# A nanobody and its variants against a DUF2845 protein

Our target was a DUF2845 domain-containing protein from Gammaproteobacteria.

Target sequence: MKTLPCLFAATLLLASTANANTFRCESKLVSVGDRTVEVQRKCGEPASRNFIGYSETTSGRQEMQVEEWVYGPNNGMYHYLRFVGGRLSEIDSQRN

Starting nanobody, numbered sequentially along the chain: DVQLVESGGGLVQPGGSLRLSCAASGFTFSSYFMGWFRQAPGKEREFIGGISRSGSRTYYAVSVKGRFTISRDNSKNTLYLQMNSLRPEDTAVYYCAATSGGHIFRPDSYAYWGQGTLVTVSS

Backbone model:
Amino acid sequence: MKTLPCLFAATLLLASTANANTFRCESKLVSVGDRTVEVQRKCGEPASRNFIGYSETTSGRQEMQVEEWVYGPNNGMYHYLRFVGGRLSEIDSQRN
Amino acid sequence: DVQLVESGGGLVQPGGSLRLSCAASGFTFSSYFMGWFRQAPGKEREFIGGISRSGSRTYYAVSVKGRFTISRDNSKNTLYLQMNSLRPEDTAVYYCAATSGGHIFRPDSYAYWGQGTLVTVSS
Repeated sequence: MKTLPCLFAATLLLASTANANTFRCESKLVSVGDRTVEVQRKCGEPASRNFIGYSETTSGRQEMQVEEWVYGPNNGMYHYLRFVGGRLSEIDSQRN
Repeated sequence: DVQLVESGGGLVQPGGSLRLSCAASGFTFSSYFMGWFRQAPGKEREFIGGISRSGSRTYYAVSVKGRFTISRDNSKNTLYLQMNSLRPEDTAVYYCAATSGGHIFRPDSYAYWGQGTLVTVSS
């Protein structure tokens, strides 16, 4: 973990809080809740998309299809956007 | 040292139920997305489901839709898999795994793995 010493104060804390409700692509923002077409219009074609199954909330009321889109790399960062029932549900950013 | 230890596997009849547990230690459990995988003899590991860091969102492969339920207790550092309506094709070694990010359905995105617990569904 050679990068950890160089980024002691910042990188570890940022990694701990990397789950976000928004994702910035250039001058545009997408947010949790946005539909797939809105994200694609704002951010363009993702580098990849994969169907990964179904999701439900802790209430268990509805099972919805899940897609994962990848954007990046942007400055070494990859952004994994998980859409549940066609709506952005989770944004996970990771340096690769 | 990081450890993930699965338990609860065994022999069960078709239509039966089992509850698997995965005890975690050596890392900040609540900071990790947790996955369940299984591997039948002669097959590659298959993603069967996962759960977000807080436990607020669960994910399931088509093969287990409606039959399996994933939960976690961050205060006990434990991940659970409730398996209902078991079928012979569910026979496999079941693994829990932890990732800090990446493709949640791919084994190579997971940094930590348990040794597995065998589930056999046979009449």

Every structure and effect described here came from a prediction, and none was measured.

## Round 1: I104K and F105H

We set the I104K and F105H variant against the starting design, and its predicted binding was inferior. In the binder's CDR3 loop, I104 had rested against target I52 and R82, and F105 against target N50 and I52. With lysine and histidine there, the binder could not be placed reliably. Making both neighbours of target I52 more polar probably spoiled a hydrophobic contact.

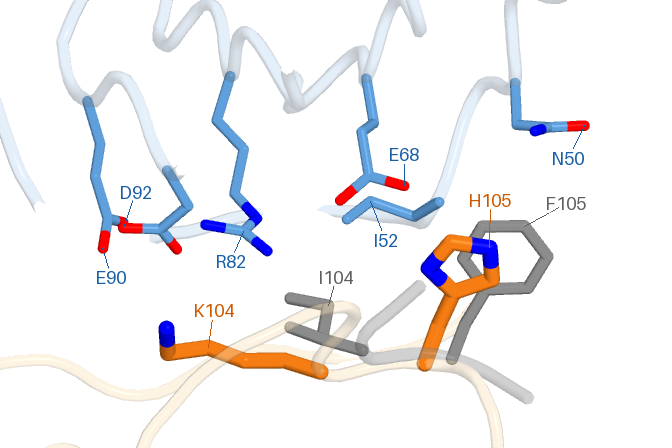
I104K and F105H near target N50, I52 and R82, with old side chains in gray, new ones in orange and target residues in blue. Here and below, any dashes link polar atoms that lie close in one sampled model; the text goes by what most predictions agree on, which may be fewer bonds.

## Round 2: G101R and F105M

With G101R and F105M, the binder's predicted hold on the target loosened. G101, also in CDR3, had only grazed target D92 and Q94. Arginine added bulk and charge there, while methionine removed the flat ring lying on target N50 and I52. No dependable pose emerged, and either mutation could have been responsible.

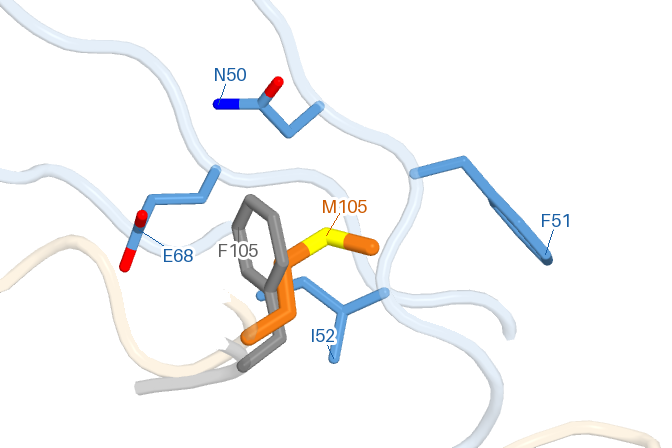
F105M beside target N50, F51, I52 and E68.

## Round 3: R53N and G102Y

Modelled with the target, the R53N and G102Y variant seemed a weaker binder. R53 in CDR2 had formed a salt bridge with target D92, and the backbone of G102 in CDR3 had hydrogen-bonded to target Q94. The new complex was too uncertain to read, leaving both the lost charge and the bulky tyrosine as suspects.

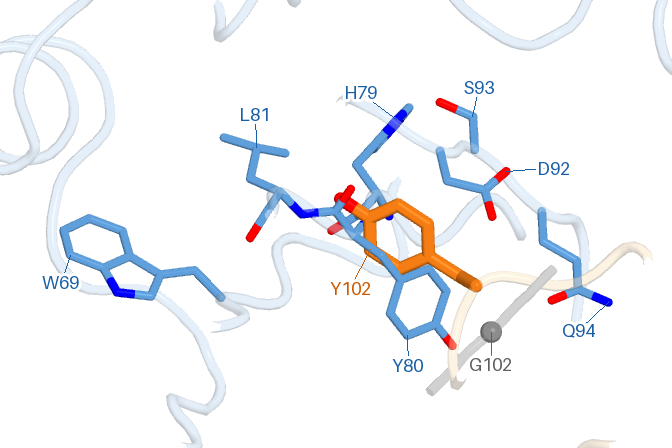
G102Y laid onto the earlier pose, near target Y80, D92 and Q94.

## Round 4: T99Q

Compared with the starting design, T99Q showed superior predicted binding and became the best design so far. Neither threonine nor glutamine at this CDR3 position touched the target consistently, so direct contacts did not explain the gain. An effect on the loop's shape was one possibility. We carried Q99 forward.

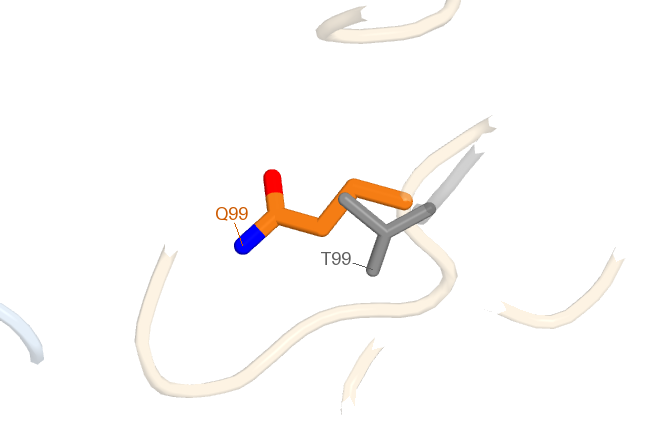
T99Q, with no target residue close enough to be drawn.

## Round 5: T58Y and I104Q

Adding T58Y and I104Q loosened the computed grip. In CDR2, tyrosine kept the backbone pairing with target E56 and leaned on E56 and the target's own T58, but the hydrogen bond to target S55 disappeared. In CDR3, glutamine still reached target R82 but no longer I52.

Elsewhere, binder S56 and Y60 gained contacts, while binder Y59 lost its hydrogen bond to target E90. Apparently the new contacts did not repay the losses.

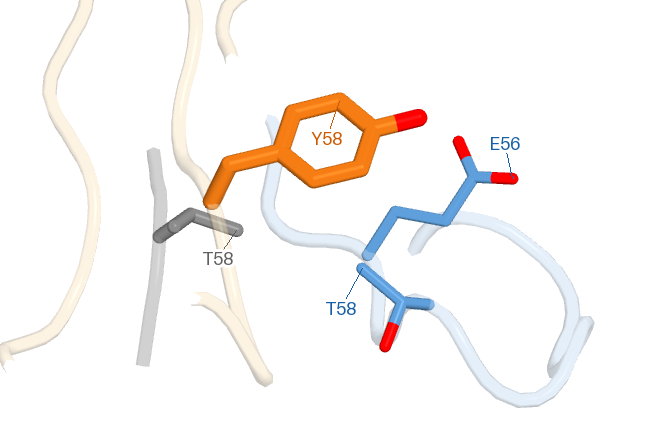
T58Y on the binder beside target E56 and T58.

## Round 6: G55A and I104D

In the modelled complex, the G55A and I104D variant looked a far weaker binder. G55 in CDR2 had just brushed target T58. I104 had lain against target I52 and R82, and in the best design so far its backbone also bonded to target E68. Aspartate plausibly lost the packing and brought a negative charge near that glutamate, but we had no trustworthy pose to check.

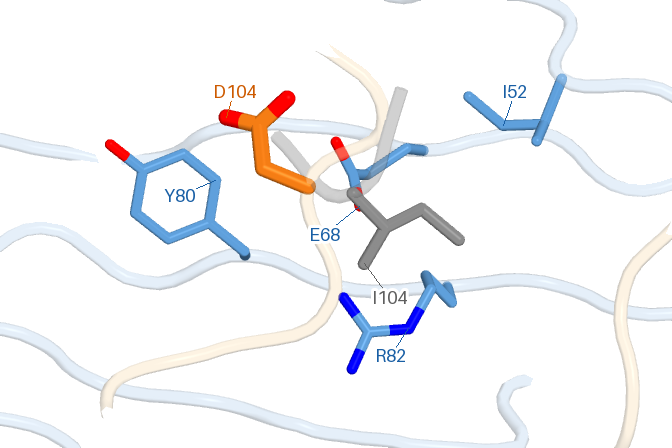
I104D laid onto the earlier pose, among target I52, E68, Y80 and R82.

## Round 7: R53K

We set R53K against the best design so far, and their predicted binding was about the same. In that design, binder R53 hydrogen-bonded to target T17 instead of pairing with D92 as at the start. Lysine kept the charge but hardly reached T17, suggesting that this bond mattered little. The T99Q design stayed in place.

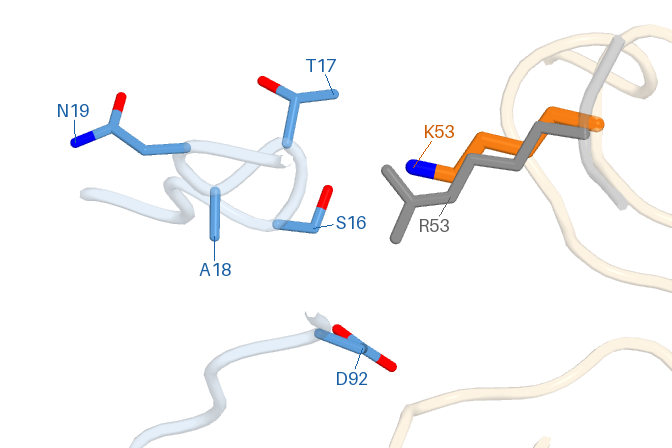
R53K near target T17, N19 and D92.

## Round 8: G101I and Y112G

With G101I and Y112G in CDR3, the modelled hold slackened. Isoleucine settled against target Q94, which glycine had only skimmed, and position 112 made no lasting target contact before or after. Binder Y32, R53 and Y60 gained packing, while binder V62 came off target Y54. These contacts gave no clear explanation, though removing the tyrosine might have deprived the loop of internal support.

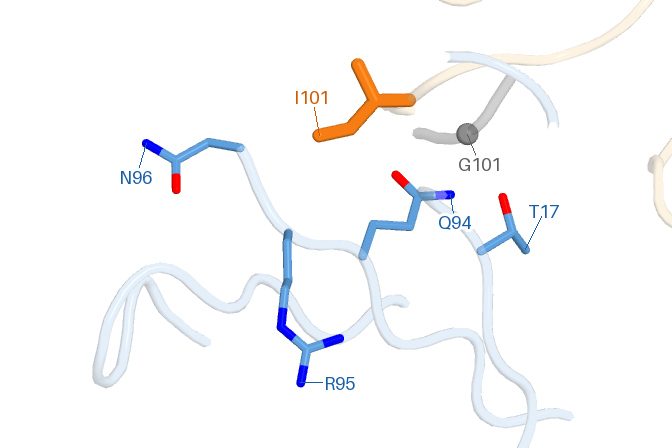
G101I near target T17, Q94, R95 and N96.

## Round 9: Y59K and I104E

The Y59K and I104E variant, modelled on the target, appeared to bind far more weakly. Consider what Y59 in CDR2 had been doing: it lay against target S55, V66 and R82 and hydrogen-bonded to E90. Lysine offered no equivalent of that ring, and glutamate put a charge where binder I104 had covered target I52. No reliable pose remained, possibly because both packing sites suffered together.

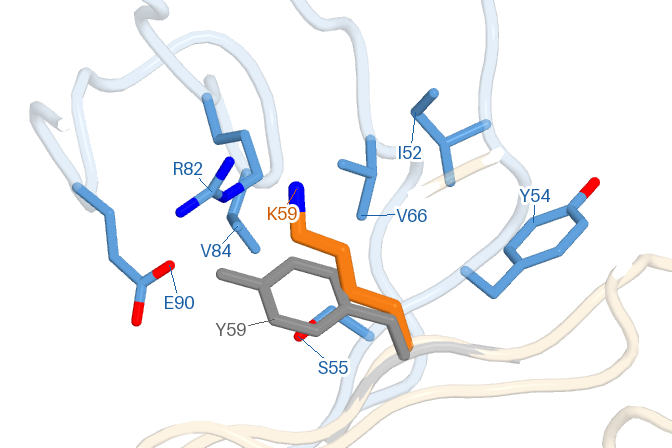
Y59K laid onto the earlier pose, among target S55, V66, R82 and E90.

## Round 10: S100R and G102R

Against the best design so far, the S100R and G102R variant was inferior in computed binding. Binder S100 had lightly touched target Q94, and the G102 backbone had bonded to it. R100 found no steady partner, R102 merely grazed target S89, and binder I104 lost its backbone bond to target E68. The long, charged side chains may have unsettled CDR3.

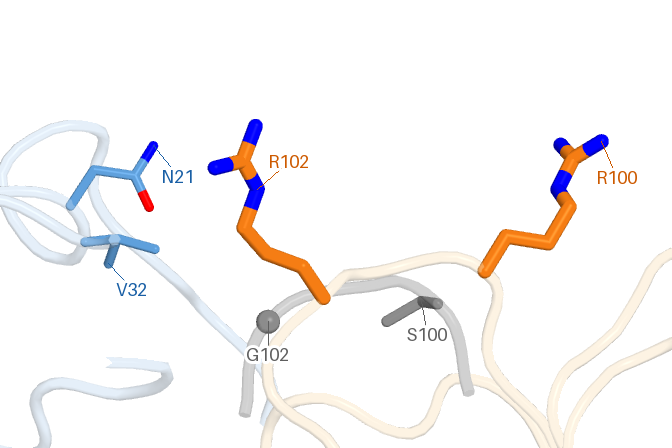
S100R and G102R with target N21 and V32, the old binder laid onto the new pose.

## Round 11: I104N

With I104N alone, the predicted hold loosened. Asparagine gave up the contacts with target I52, R82 and E68, hydrogen-bonding to D92 instead, and the pose shifted. Binder R57, H103 and F105 found new contacts, but binder T58, Y59 and G102 lost hydrogen bonds. Asparagine is only somewhat smaller than isoleucine but much more polar, which suggested that nonpolar packing here helped seat the whole binder.

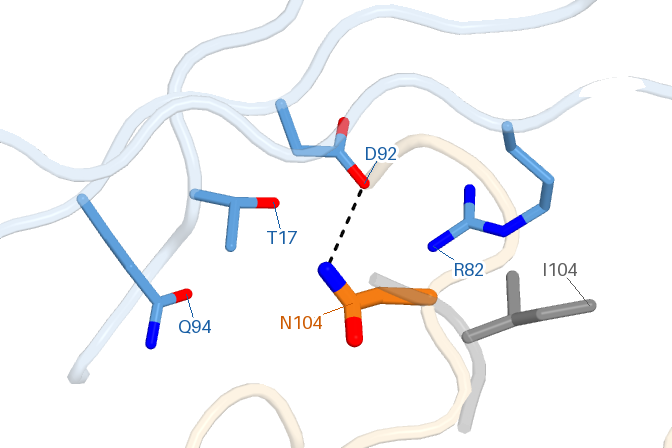
I104N near target R82, D92 and Q94, the old binder laid onto the new pose.

## Round 12: G101S and G102K

Once modelled, the G101S and G102K variant seemed a much weaker binder. Both glycines had sat by target Q94, with G102 supplying the backbone hydrogen bond. Glycine permits turns and close approaches that other residues resist, so the loop may have lost a shape it needed. The binder's placement was too doubtful to tell us more.

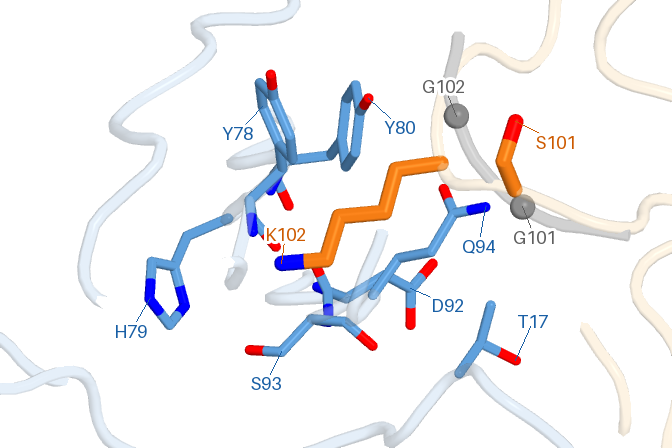
G101S and G102K laid onto the earlier pose, near target Y78, Y80 and Q94.

## Round 13: G102A and I104R

We compared the G102A and I104R variant with the best design so far, and its predicted binding was far inferior. Alanine replaced the glycine that bonded to target Q94, while arginine brought a positive charge to the site beside target I52 and R82. Crowding and charge repulsion were both plausible, but with paired mutations and no convincing pose we could not separate them.

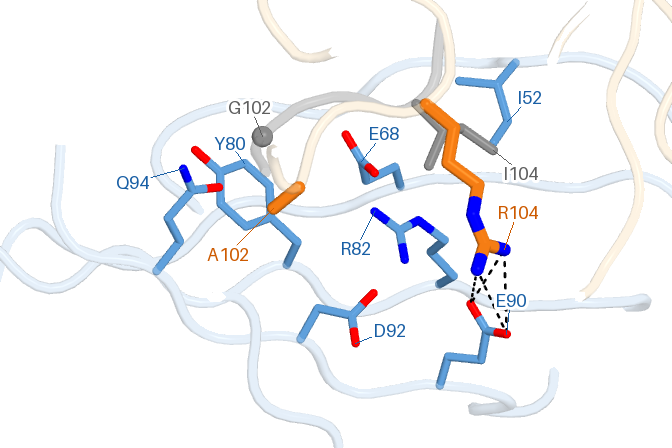
G102A and I104R with target I52, Y80, R82 and Q94.

## Round 14: F105I

With F105I, the computed hold weakened. Phenylalanine had spanned target N50 and I52, whereas isoleucine reached only I52. Notice that the side chain stayed hydrophobic. That alone seemed insufficient, probably because a broad ring covered this strand of the target better than a short, branched chain.

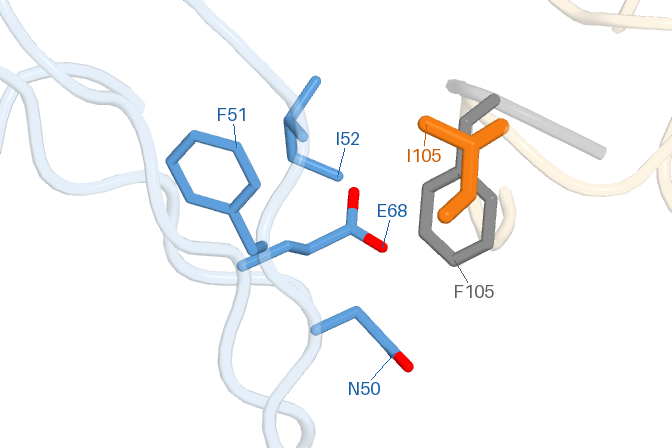
F105I beside target N50, F51, I52 and E68.

## Round 15: R57T

Modelled in the complex, R57T seemed about as good a binder as the best design so far, and it was not kept. This CDR2 arginine had hydrogen-bonded to target S55 and S89 and rested on V84. Threonine scarcely touched them, while binder Y59 gained packing against target E90. Either that compensated, or the arginine's contacts had been worth little.

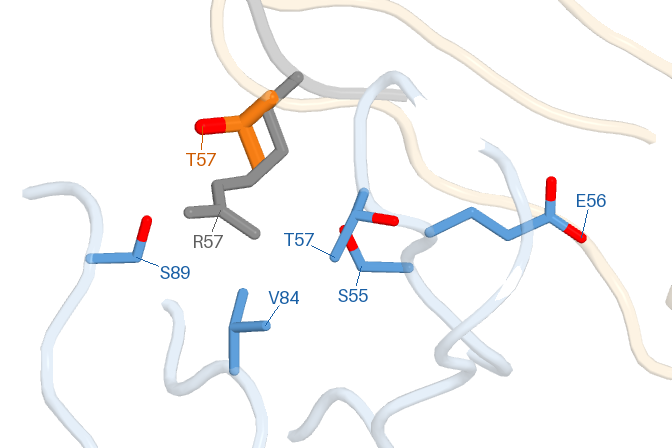
R57T on the binder near target S55, V84 and S89.

## Round 16: S52N and R53K

Set against the best design so far, the S52N and R53K variant had superior predicted binding, and we carried both CDR2 mutations forward. Binder S52 had hardly reached target E90, but the longer asparagine hydrogen-bonded to it. K53 lost arginine's bond to target T17 and found no steady replacement. Recall that R53K alone had changed little in the same background, which pointed to S52N as the likely source of the gain.

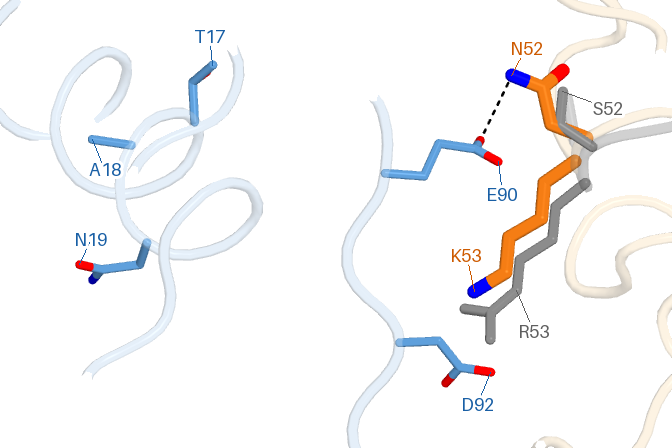
S52N and R53K with target T17, E90 and D92.

## Round 17: I104N

With I104N in this new background, the predicted grip loosened greatly. Asparagine stayed against target R82 and again bonded to D92, but lost I52 and E68, and the pose shifted. Binder H103 now bonded to target R82 and E90, while binder N52 lost its bond to E90 and binder R57 lost target V84 and S89. In both backgrounds, then, leaving target I52 went with disruption reaching into CDR2.

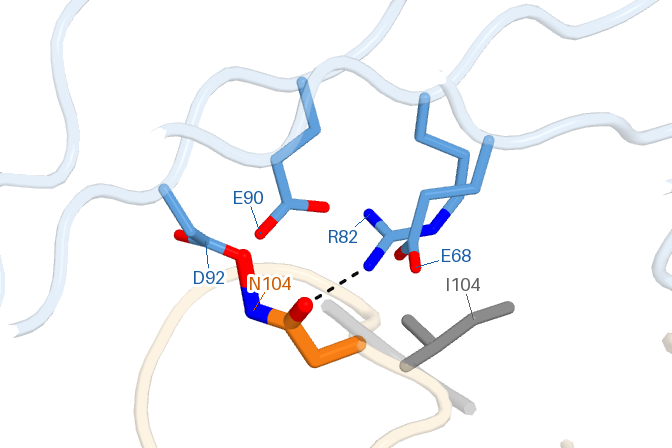
I104N near target E68, R82, E90 and D92, the old binder laid onto the new pose.

## Round 18: R57I and G101A

The R57I and G101A variant, modelled with the target, seemed a stronger binder and became the best design so far. Isoleucine traded arginine's hydrogen bonds and its contact with target V84 for packing against target S89 and E90. Alanine nestled against target Q94 and took over the backbone hydrogen bond from binder G102. Both mutations made plausible contacts, but neither was tried alone, so we could credit only the pair.

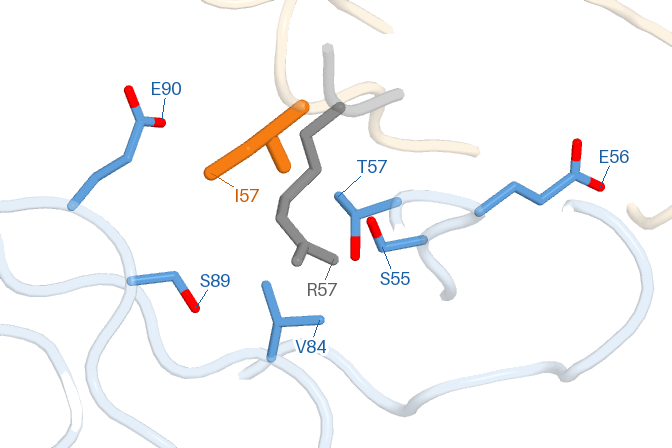
R57I on the binder near target S55, V84, S89 and E90.

## Round 19: G102M

Beside the best design so far, G102M was far inferior in predicted binding. Binder G102 had by now only faint contact with target E68, Y80 and R82, yet methionine there left no credible pose. Glycine's value probably lay in its small size or backbone freedom, so sparse contacts did not mean room to grow.

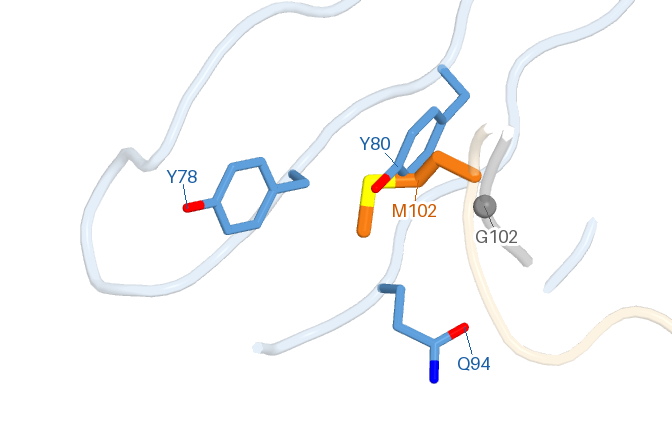
G102M laid onto the earlier pose, near target Y78, Y80 and Q94.

## S52N, R53K, R57I, T99Q and G101A together

The best design overall came from round 18 and carried these five mutations. Its predicted binding was far better than that of the start, and its interface was modelled with confidence.

Final sequence: DVQLVESGGGLVQPGGSLRLSCAASGFTFSSYFMGWFRQAPGKEREFIGGINKSGSITYYAVSVKGRFTISRDNSKNTLYLQMNSLRPEDTAVYYCAAQSAGHIFRPDSYAYWGQGTLVTVSS

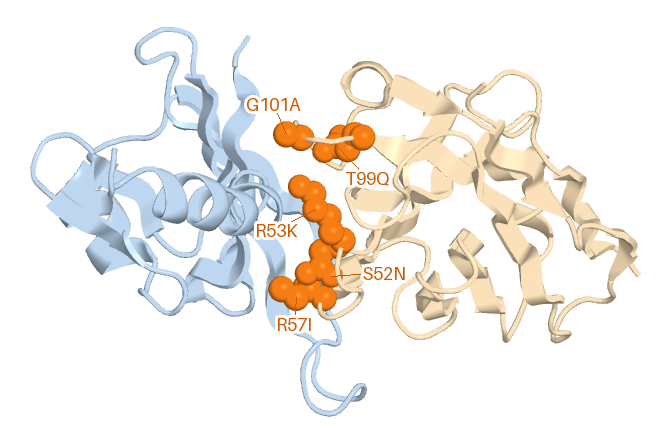
The whole final complex, with the target in pale blue, the binder in pale orange and the side chains that differ from the start as orange spheres.

So what did this target want from a binder? On a site made mostly of strands, the predictions favored hydrophobic cover for target I52, supplied by binder I104 and the ring of F105. Beside them, binder H103 bonded to target E68 and lay against Y80, though it was never varied. Small residues appeared to suit the preceding stretch, with alanine at binder position 101 against target Q94 and glycine at 102. Glutamine was favored over threonine at binder position 99, for reasons the contacts did not reveal.

In CDR2, the predictions favored surrounding target E90 with binder N52 as a hydrogen-bond partner, I57 as a packing partner, and Y59 as both, with that tyrosine also covering target V66 and R82. Binder positions 53 and 57 tolerated some change. Further along, the backbones of binder T58 and Y60 bonded to target S55 and Y54, framework V62 rested on target F51 and Y54, and framework K65 formed a salt bridge with target E63. The framework positions were never mutated, so their worth remained untested.

The predictions argued against polar or charged residues at binder position 104, replacing the phenylalanine at 105, and adding a side chain at 102. Every variant carrying one of those mutations, alone or in a pair, was predicted to bind more weakly.